The target is large ribosomal subunit protein eL31, from Euteleostomi.

Target sequence: MAPTKKGEKKKGRSAINEVVTREYTINVHKRIHGVSFKKRAPRAIKEIRKFAVKEMGTPDVRIDTRLNKAVWSKGVRNVPYRIRVRLSRKRNEDEDSPNKLYTLVTYVPVTTCKGLQTVNVDEN

Starting antibody Fv, with heavy (HC) and light (LC) chains each numbered sequentially: VH: QVQLQQSGAELMKPGASVKISCKATGYSILDNIMAWVKQRPGHGLEWIGEIYARYGFSNYNEKFKGKATFTADTSSNTAYMQLSSLTSEDSAVYYCARKSRSTEALDYWGQGTTLTVSS VL: DIQMTQTTSSLSASLGDRVTISCRASQDIEKFLNWYQQKPDGTVKLLIYYVSYLHSGVPSRFSGSGSGTDYSLTISNLEQEDIATYFCQQNYDFDWTFGGGTKLEIK

Backbone model:
């Protein structure tokens, strides 16, 4: 009786080499709760970065200009309660970088985030 | 090549004010947050705060509110820190350092500016 | 504020040695931990970000590990140019902090 063919399933489905894009709704308000109300915009960016690192597994996170504008557009104190973002893990073209992959975080403009779920996006 | 060149050493009397400069070359100070760090002998490193030159916003460590003030001149690509009402506790080496846009680590540092406050 | 503790303030080691410097955070910082080198002349450079990622130009004899509250920097095959003070720093919180530093001397 044999064969415990457990899985020589390849681990890390090459997440390092895989370009992946997903859309998420980030609850910005919950993530900045209880820390400081005076500096909401920069704190929101910080929390978005932490979210992206956790979800995509790379410490190299680049915030797209449109996302920065969406977070900062209503001043330092008035940030979106929730924000829809697209996280794209991409290959780093800078050969001087020790990291081959980075995550680009882009803004997804929506009229409401209510009911939106995390989805994979088929792209490049 | 990214470089941060700070102004030279300062010898000041208590109660005075001093302005330390940090000139950036190799990038625009509009593109990265600039942090300021204090090092007293035997006390390690303390974060003073940071300036978001693009947004005209500065974030200060609560400990340094009222002590430090950050400004930036984009035409000269230079950041400044002013320290007011100097006391002997302000004697330290002060660094400016660039925050990486991608990792938020301090990837380039100025050479440091020694401030001595003595009566 | 999150306190960063480097309990060893100084170390002495010989050329070629393997040296480990410890850093502890007062709470889980989820690997948002960086290492800096300060040379005797005051020059400061980033060595490692996010626990284990080498900054550009940093020799591979430097490495980092850890998670949660406990982190370390390892220098293998110690060289004369490694005489410096090493600081850990958390950038998990908006108000980030440094460890007290560990001064490395070569016998």
């Amino acid at each position: 009786m044999a064969p415990t063919k457990k899985g020589e399933k390849k681990k890390g489905r090459s997440a390092i080499n895989e370009v992946v894009t997903r859309e998420y709704t980030i609850n910005v308000h919950k993530r900045i709760h209880g820390v400081s109300f005076k500096k909401r915009a920069p704190r929101a960016i910080k929390e978005i970065r932490k979210f992206a690192v956790k979800e995509m597994g790379t410490p190299d996170v680049r915030i797209d200009t449109r996302l920065n504008k969406a977070v900062w557009s209503k001043g330092v104190r008035n940030v979106p309660y929730r924000i829809r973002v697209r996280l794209s893990r991409k290959r780093n073209e800078d050969e001087d970088s020790p990291n081959k992959l980075y995550t680009l975080v882009t803004y997804v403009p929506v009229t409401t985030c209510k009911g939106l779920q995390t989805v994979n996006v088929d792209e490049n | 090549q990214v470089q941060l060149q700070q102004s030279g050493a300062e010898l000041m009397k208590p109660g005075a004010s001093v302005k330390i400069s940090c000139k950036a070359t190799g990038y625009s100070i509009l593109d990265n947050i600039m942090a300021w760090v204090k090092q007293r002998p035997g006390h390690g490193l303390e974060w003073i705060g940071e300036i978001y030159a693009r947004y005209g916003f500065s974030n200060y460590n609560e400990k340094f509110k009222g002590k430090a003030t950050f400004t930036a001149d984009t035409s000269s690509n230079t950041a400044y820190m002013q320290l007011s009402s100097l006391t002997s506790e302000d004697s330290a080496v002060y660094y400016c350092a660039r925050k990486s846009r991608s990792t938020e680590a301090l990837d380039y540092w100025g050479q440091g500016t020694t401030l001595t406050v003595s009566s | 504020d999150i306190q960063m503790t480097q309990t060893t303030s100084s170390l002495s080691a010989s050329l070629g040695d393997r040296v480990t410097i410890s850093c502890r955070a007062s709470q889980d910082i989820e690997k948002f931990l960086n290492w800096y080198q300060q040379k005797p002349d005051g020059t400061v450079k980033l060595l490692i970000y996010y626990v284990s990622y080498l900054h550009s130009g940093v020799p591979s004899r430097f490495s980092g590990s850890g998670s949660g509250t406990d982190y370390s920097l390892t220098i293998s095959n110690l060289e004369q140019e490694d005489i410096a003070t090493y600081f850990c720093q958390q950038n998990y919180d908006f108000d980030w902090t440094f460890g007290g530093g560990t001064k490395l001397e070569i016998k």

All structures and binding effects described here are computed, not measured in a laboratory.

## Round 1: HC 52, LC 53 and LC 91

Scoring HC p.Tyr52Leu + LC p.Tyr53Arg + LC p.Asn91Arg suggests far poorer binding to the target. In the starting design, HC Tyr52 rests against target Pro42 and Trp72, LC Tyr53 meets target Pro59 and Asn99, and LC Asn91 makes a backbone hydrogen bond with target Lys46. The variant cannot be placed reliably, so its contacts are unknown. Losing aromatic rings and bringing arginines to a basic surface are both plausible costs.

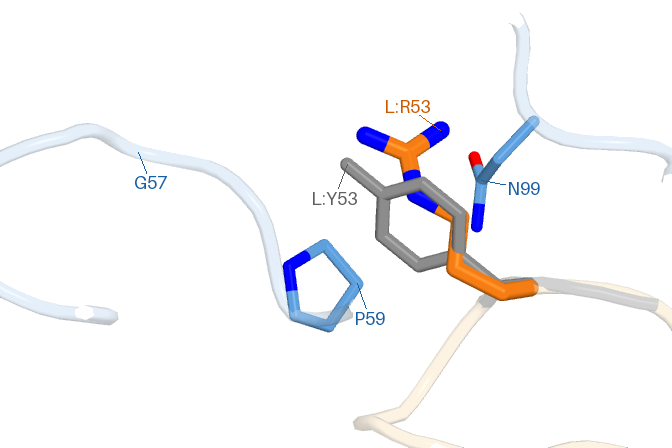
LC p.Tyr53Arg, overlaid on the earlier pose near target Gly57, Pro59 and Asn99, with the old side chain gray, the new one orange and target residues blue. In every panel, a dashed line is a polar contact in that particular model; some don't hold up in repeat predictions, and the text doesn't count them.

## Round 2: HC 104 and LC 96

In terms of predicted binding, HC p.Glu104Gly + LC p.Trp96Pro makes the binder far inferior to the incumbent, still the starting design. HC Glu104, in CDR-H3, forms salt bridges with target Lys46 and Arg49; glycine keeps no lasting contact. Hydrogen bonds shift elsewhere, but the lost charge pairing is the likely cost. Neither residue at LC 96 steadily touches the target, though proline could distort CDR-L3.

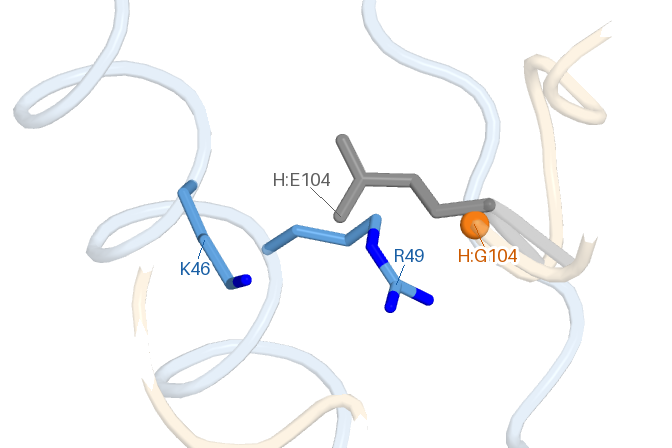
HC p.Glu104Gly beside target Lys46 and Arg49.

## Round 3: LC 53

For LC p.Tyr53Trp, the prediction is essentially no change from the incumbent, which stays. Tryptophan covers target Pro59 and Asn99 as tyrosine does, so this CDR-L2 site appears to accept either ring. A new salt bridge between LC Asp93 and target Arg43 brings no evident net gain.

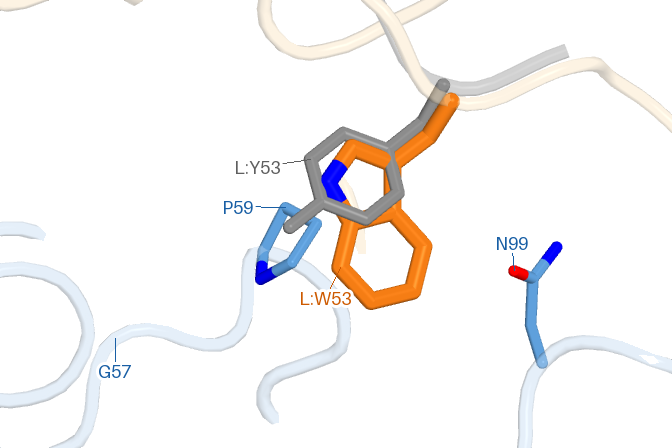
LC p.Tyr53Trp near target Gly57, Pro59 and Asn99.

## Round 4: HC 57, HC 102 and LC 49

Scoring HC p.Phe57Met + HC p.Ser102Arg + LC p.Tyr49Met points to much weaker binding, and the swaps are dropped. HC Phe57 spans target Lys39, Pro42, Trp72 and Val76, whereas methionine reaches only Trp72. HC Arg102 keeps serine's backbone bonds but puts positive charge beside target Arg62. At framework position LC 49, methionine loses tyrosine's hydrogen bond to target Asn99 and only grazes Pro59. Any of these could contribute.

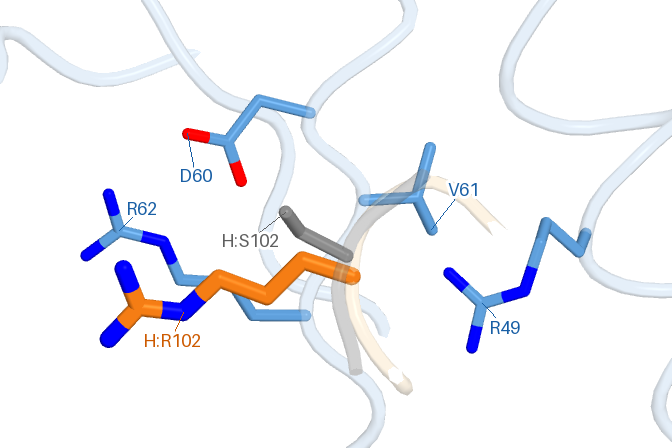
HC p.Ser102Arg among target Arg49, Asp60, Val61 and Arg62.

## Round 5: HC 56 and HC 102

As a binder, the design carrying HC p.Gly56Ser + HC p.Ser102Phe is presumably superior, and it becomes the incumbent. HC Phe102 preserves the backbone bonds to target Arg49 and Val61 and extends its packing from Asp60 to Arg62. A neutral ring can lie along an arginine without repulsion, which may explain the gain. HC 56 has no persistent target contact either way, but an indirect contribution remains possible.

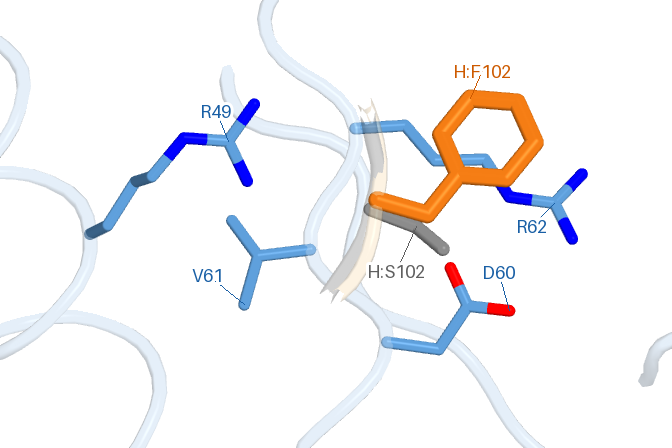
HC p.Ser102Phe among target Arg49, Asp60, Val61 and Arg62.

## Round 6: HC 52, LC 32 and LC 50

With HC p.Tyr52Phe + LC p.Phe32Trp + LC p.Tyr50Leu, predicted binding regresses sharply from the incumbent. HC 52 loses target Pro42, and LC 50 loses target Val53. In CDR-L1, LC Trp32 adds target Lys46 and Arg49 to phenylalanine's Lys50 and Val53. That wider reach may crowd the site or simply fail to offset the thinner packing elsewhere.

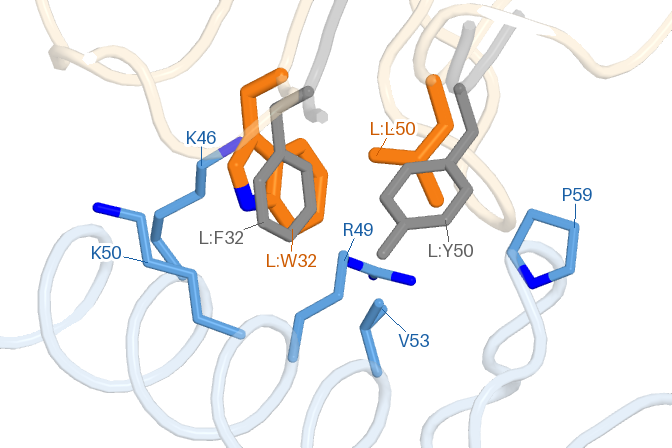
LC p.Phe32Trp + LC p.Tyr50Leu with target Lys46, Arg49, Lys50, Val53 and Pro59.

## Round 7: LC 54

Scoring LC p.Leu54Arg suggests about the same binding, so the incumbent stays. Leucine only brushes target Pro98 and Asn99, and arginine brushes Pro98. The position seems too peripheral for the charge to matter.

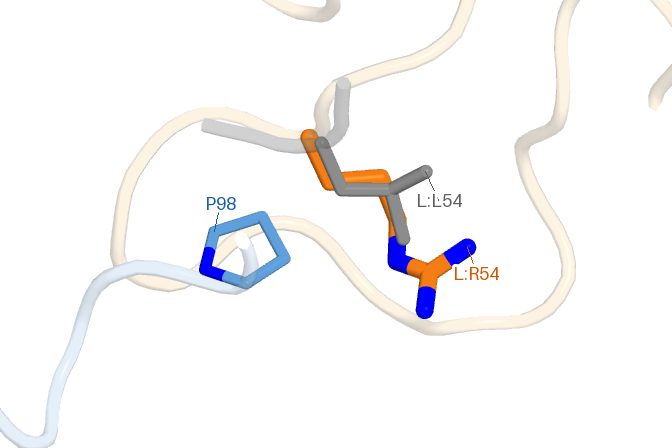
LC p.Leu54Arg near target Pro98.

## Round 8: HC 101, HC 104 and LC 49

HC p.Arg101Ser + HC p.Glu104Trp + LC p.Tyr49His is expected to leave binding far inferior to the incumbent's. HC 101 retains its backbone bond to target Arg49, and LC His49 stays against target Pro59 while trading a hydrogen bond to Asn99 for one to Asp60. HC Trp104 lies against target Lys46 and Arg49 but cannot form salt bridges. As in round 2, the missing carboxylate is the leading suspect, though it is not isolated.

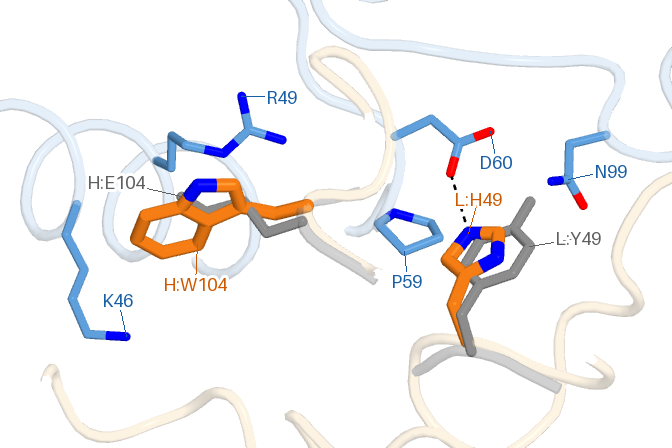
HC p.Glu104Trp + LC p.Tyr49His with target Lys46, Arg49, Pro59, Asp60 and Asn99.

## Round 9: LC 94

For LC p.Phe94Leu, the model indicates an improvement on the incumbent, and the swap is kept. In CDR-L3, leucine retains phenylalanine's contacts with target Lys39 and Pro42 but loses Arg43, while HC Asn59 settles against Lys39. The smaller side chain may fit more easily, although the contacts alone do not explain the gain.

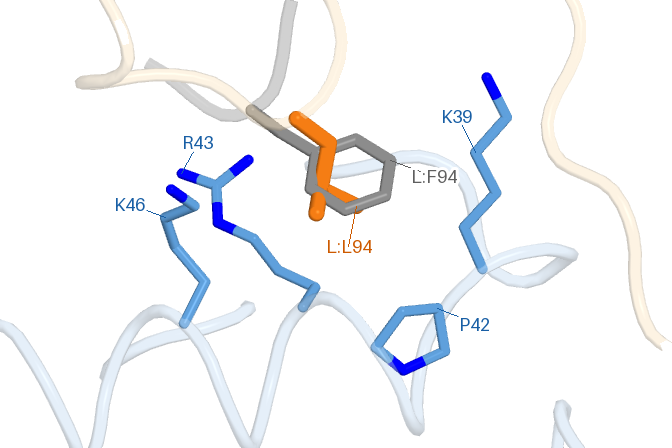
LC p.Phe94Leu near target Lys39, Pro42, Arg43 and Lys46.

## Round 10: HC 101 and HC 102

Scoring HC p.Arg101Thr + HC p.Phe102Trp suggests roughly unchanged binding, and neither swap is adopted. The backbone bonds to target Arg49 and Val61 survive, as they need no particular side chain. Tryptophan stays against target Arg62 and exchanges Asp60 for target Tyr102, apparently an even trade.

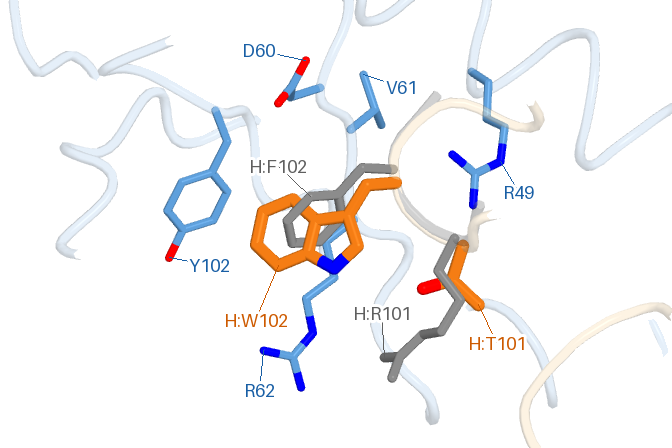
HC p.Arg101Thr + HC p.Phe102Trp with target Arg49, Asp60, Val61, Arg62 and Tyr102.

## Round 11: LC 54, LC 92 and LC 94

In terms of binding, LC p.Leu54Ala + LC p.Tyr92Met + LC p.Leu94Ile presumably makes the design inferior to the incumbent. LC 54 remains marginal. LC Tyr92 lies along target Lys50 and makes a backbone hydrogen bond with it, whereas methionine only skims Lys46 and Lys50. LC Ile94 gives up target Pro42 for Arg43 and Lys46, and HC Phe102 loses target Asp60. A looser grip by CDR-L3 is a reasonable inference.

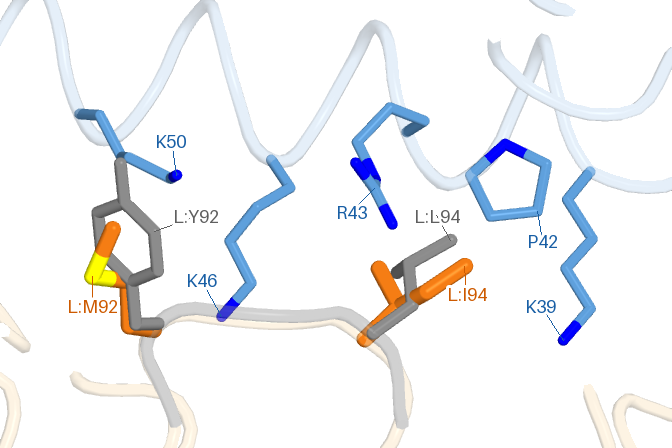
LC p.Tyr92Met + LC p.Leu94Ile with target Lys39, Pro42, Arg43, Lys46 and Lys50.

## Round 12: HC 33, HC 101 and LC 96

HC p.Ile33Tyr + HC p.Arg101Pro + LC p.Trp96Phe yields a predicted improvement and becomes the incumbent. In CDR-H1, HC Tyr33 lightly touches target Pro42 and Trp72, where isoleucine makes no steady contact. HC Tyr52 leaves Pro42 and gains a hydrogen bond to target Asn68. HC Pro101 keeps the backbone bond to target Arg49 and may stiffen the loop, while LC 96 still lacks a lasting contact. No single swap can be credited.

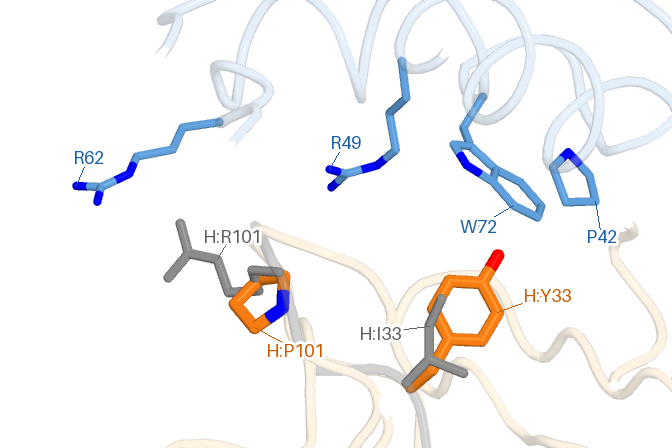
HC p.Ile33Tyr + HC p.Arg101Pro with target Pro42, Arg49, Arg62 and Trp72.

## Round 13: LC 92

Scoring LC p.Tyr92Phe suggests binding on par with the incumbent, which is retained. Both the packing and the backbone bond with target Lys50 persist. The hydroxyl therefore appears dispensable and, given round 11, the ring may be what matters.

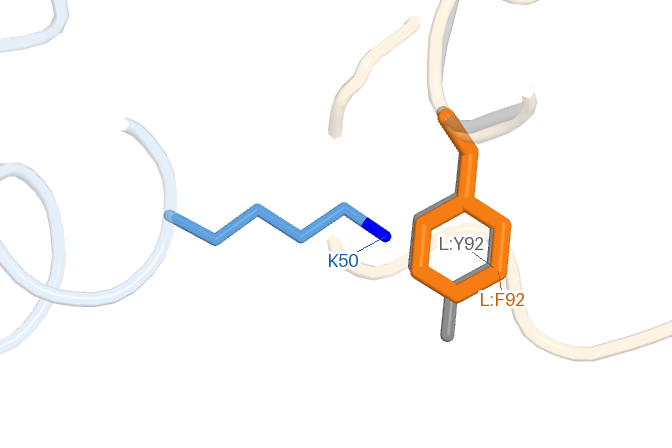
LC p.Tyr92Phe beside target Lys50.

## Round 14: LC 94

The reversal LC p.Leu94Phe is expected to make binding inferior to the incumbent's, so leucine stays. In this background, both residues touch target Lys39, Pro42, Arg43 and Lys46. With phenylalanine, however, the salt bridges from LC Asp93 to target Arg43 and LC Asp95 to target Lys39 disappear, and HC Phe57 loses target Val76. The bulkier ring probably disturbs its neighbours, consistent with round 9.

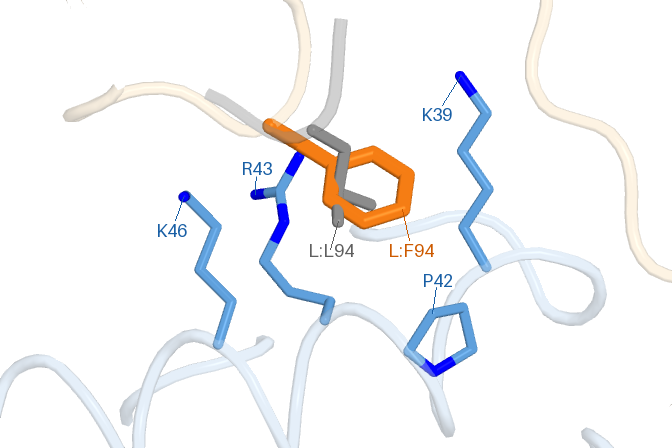
LC p.Leu94Phe near target Lys39, Pro42, Arg43 and Lys46.

## The resulting design

The best design is that of round 12, predicted to bind far better than the start through a confidently modelled interface. It carries HC p.Ile33Tyr + HC p.Gly56Ser + HC p.Arg101Pro + HC p.Ser102Phe + LC p.Phe94Leu + LC p.Trp96Phe.

Final sequence: VH: QVQLQQSGAELMKPGASVKISCKATGYSILDNYMAWVKQRPGHGLEWIGEIYARYSFSNYNEKFKGKATFTADTSSNTAYMQLSSLTSEDSAVYYCARKSPFTEALDYWGQGTTLTVSS VL: DIQMTQTTSSLSASLGDRVTISCRASQDIEKFLNWYQQKPDGTVKLLIYYVSYLHSGVPSRFSGSGSGTDYSLTISNLEQEDIATYFCQQNYDLDFTFGGGTKLEIK

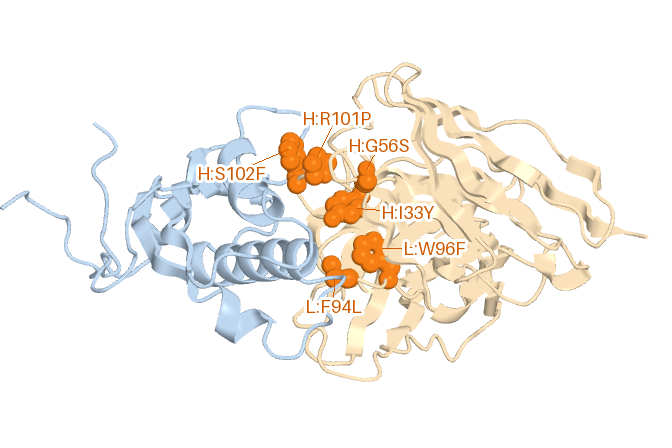
The final complex, with the target pale blue, the binder pale orange and side chains that differ from the start as orange spheres.

Against eL31, the predictions favor acidic side chains facing the basic surface: HC Glu104 for target Lys46 and Arg49, LC Asp93 for Arg43, and LC Asp95 for Lys39. They favor aromatics at HC 52, 55 and 57 around target Trp72, at LC 32 and 92 along target Lys50, and at LC 49, 50 and 53 around target Pro59. HC 101 and 102 anchor CDR-H3 through backbone bonds to target Arg49 and Val61, with HC 101 tolerating varied side chains and HC 102 suited to a neutral ring beside target Arg62. The best-isolated preference is for leucine over phenylalanine at LC 94. Less certainly, since these swaps come in combinations, the predictions discourage removing the HC 104 carboxylate, placing arginine beside the target's basic residues, and replacing the contacting rings outside LC 94 with aliphatic side chains.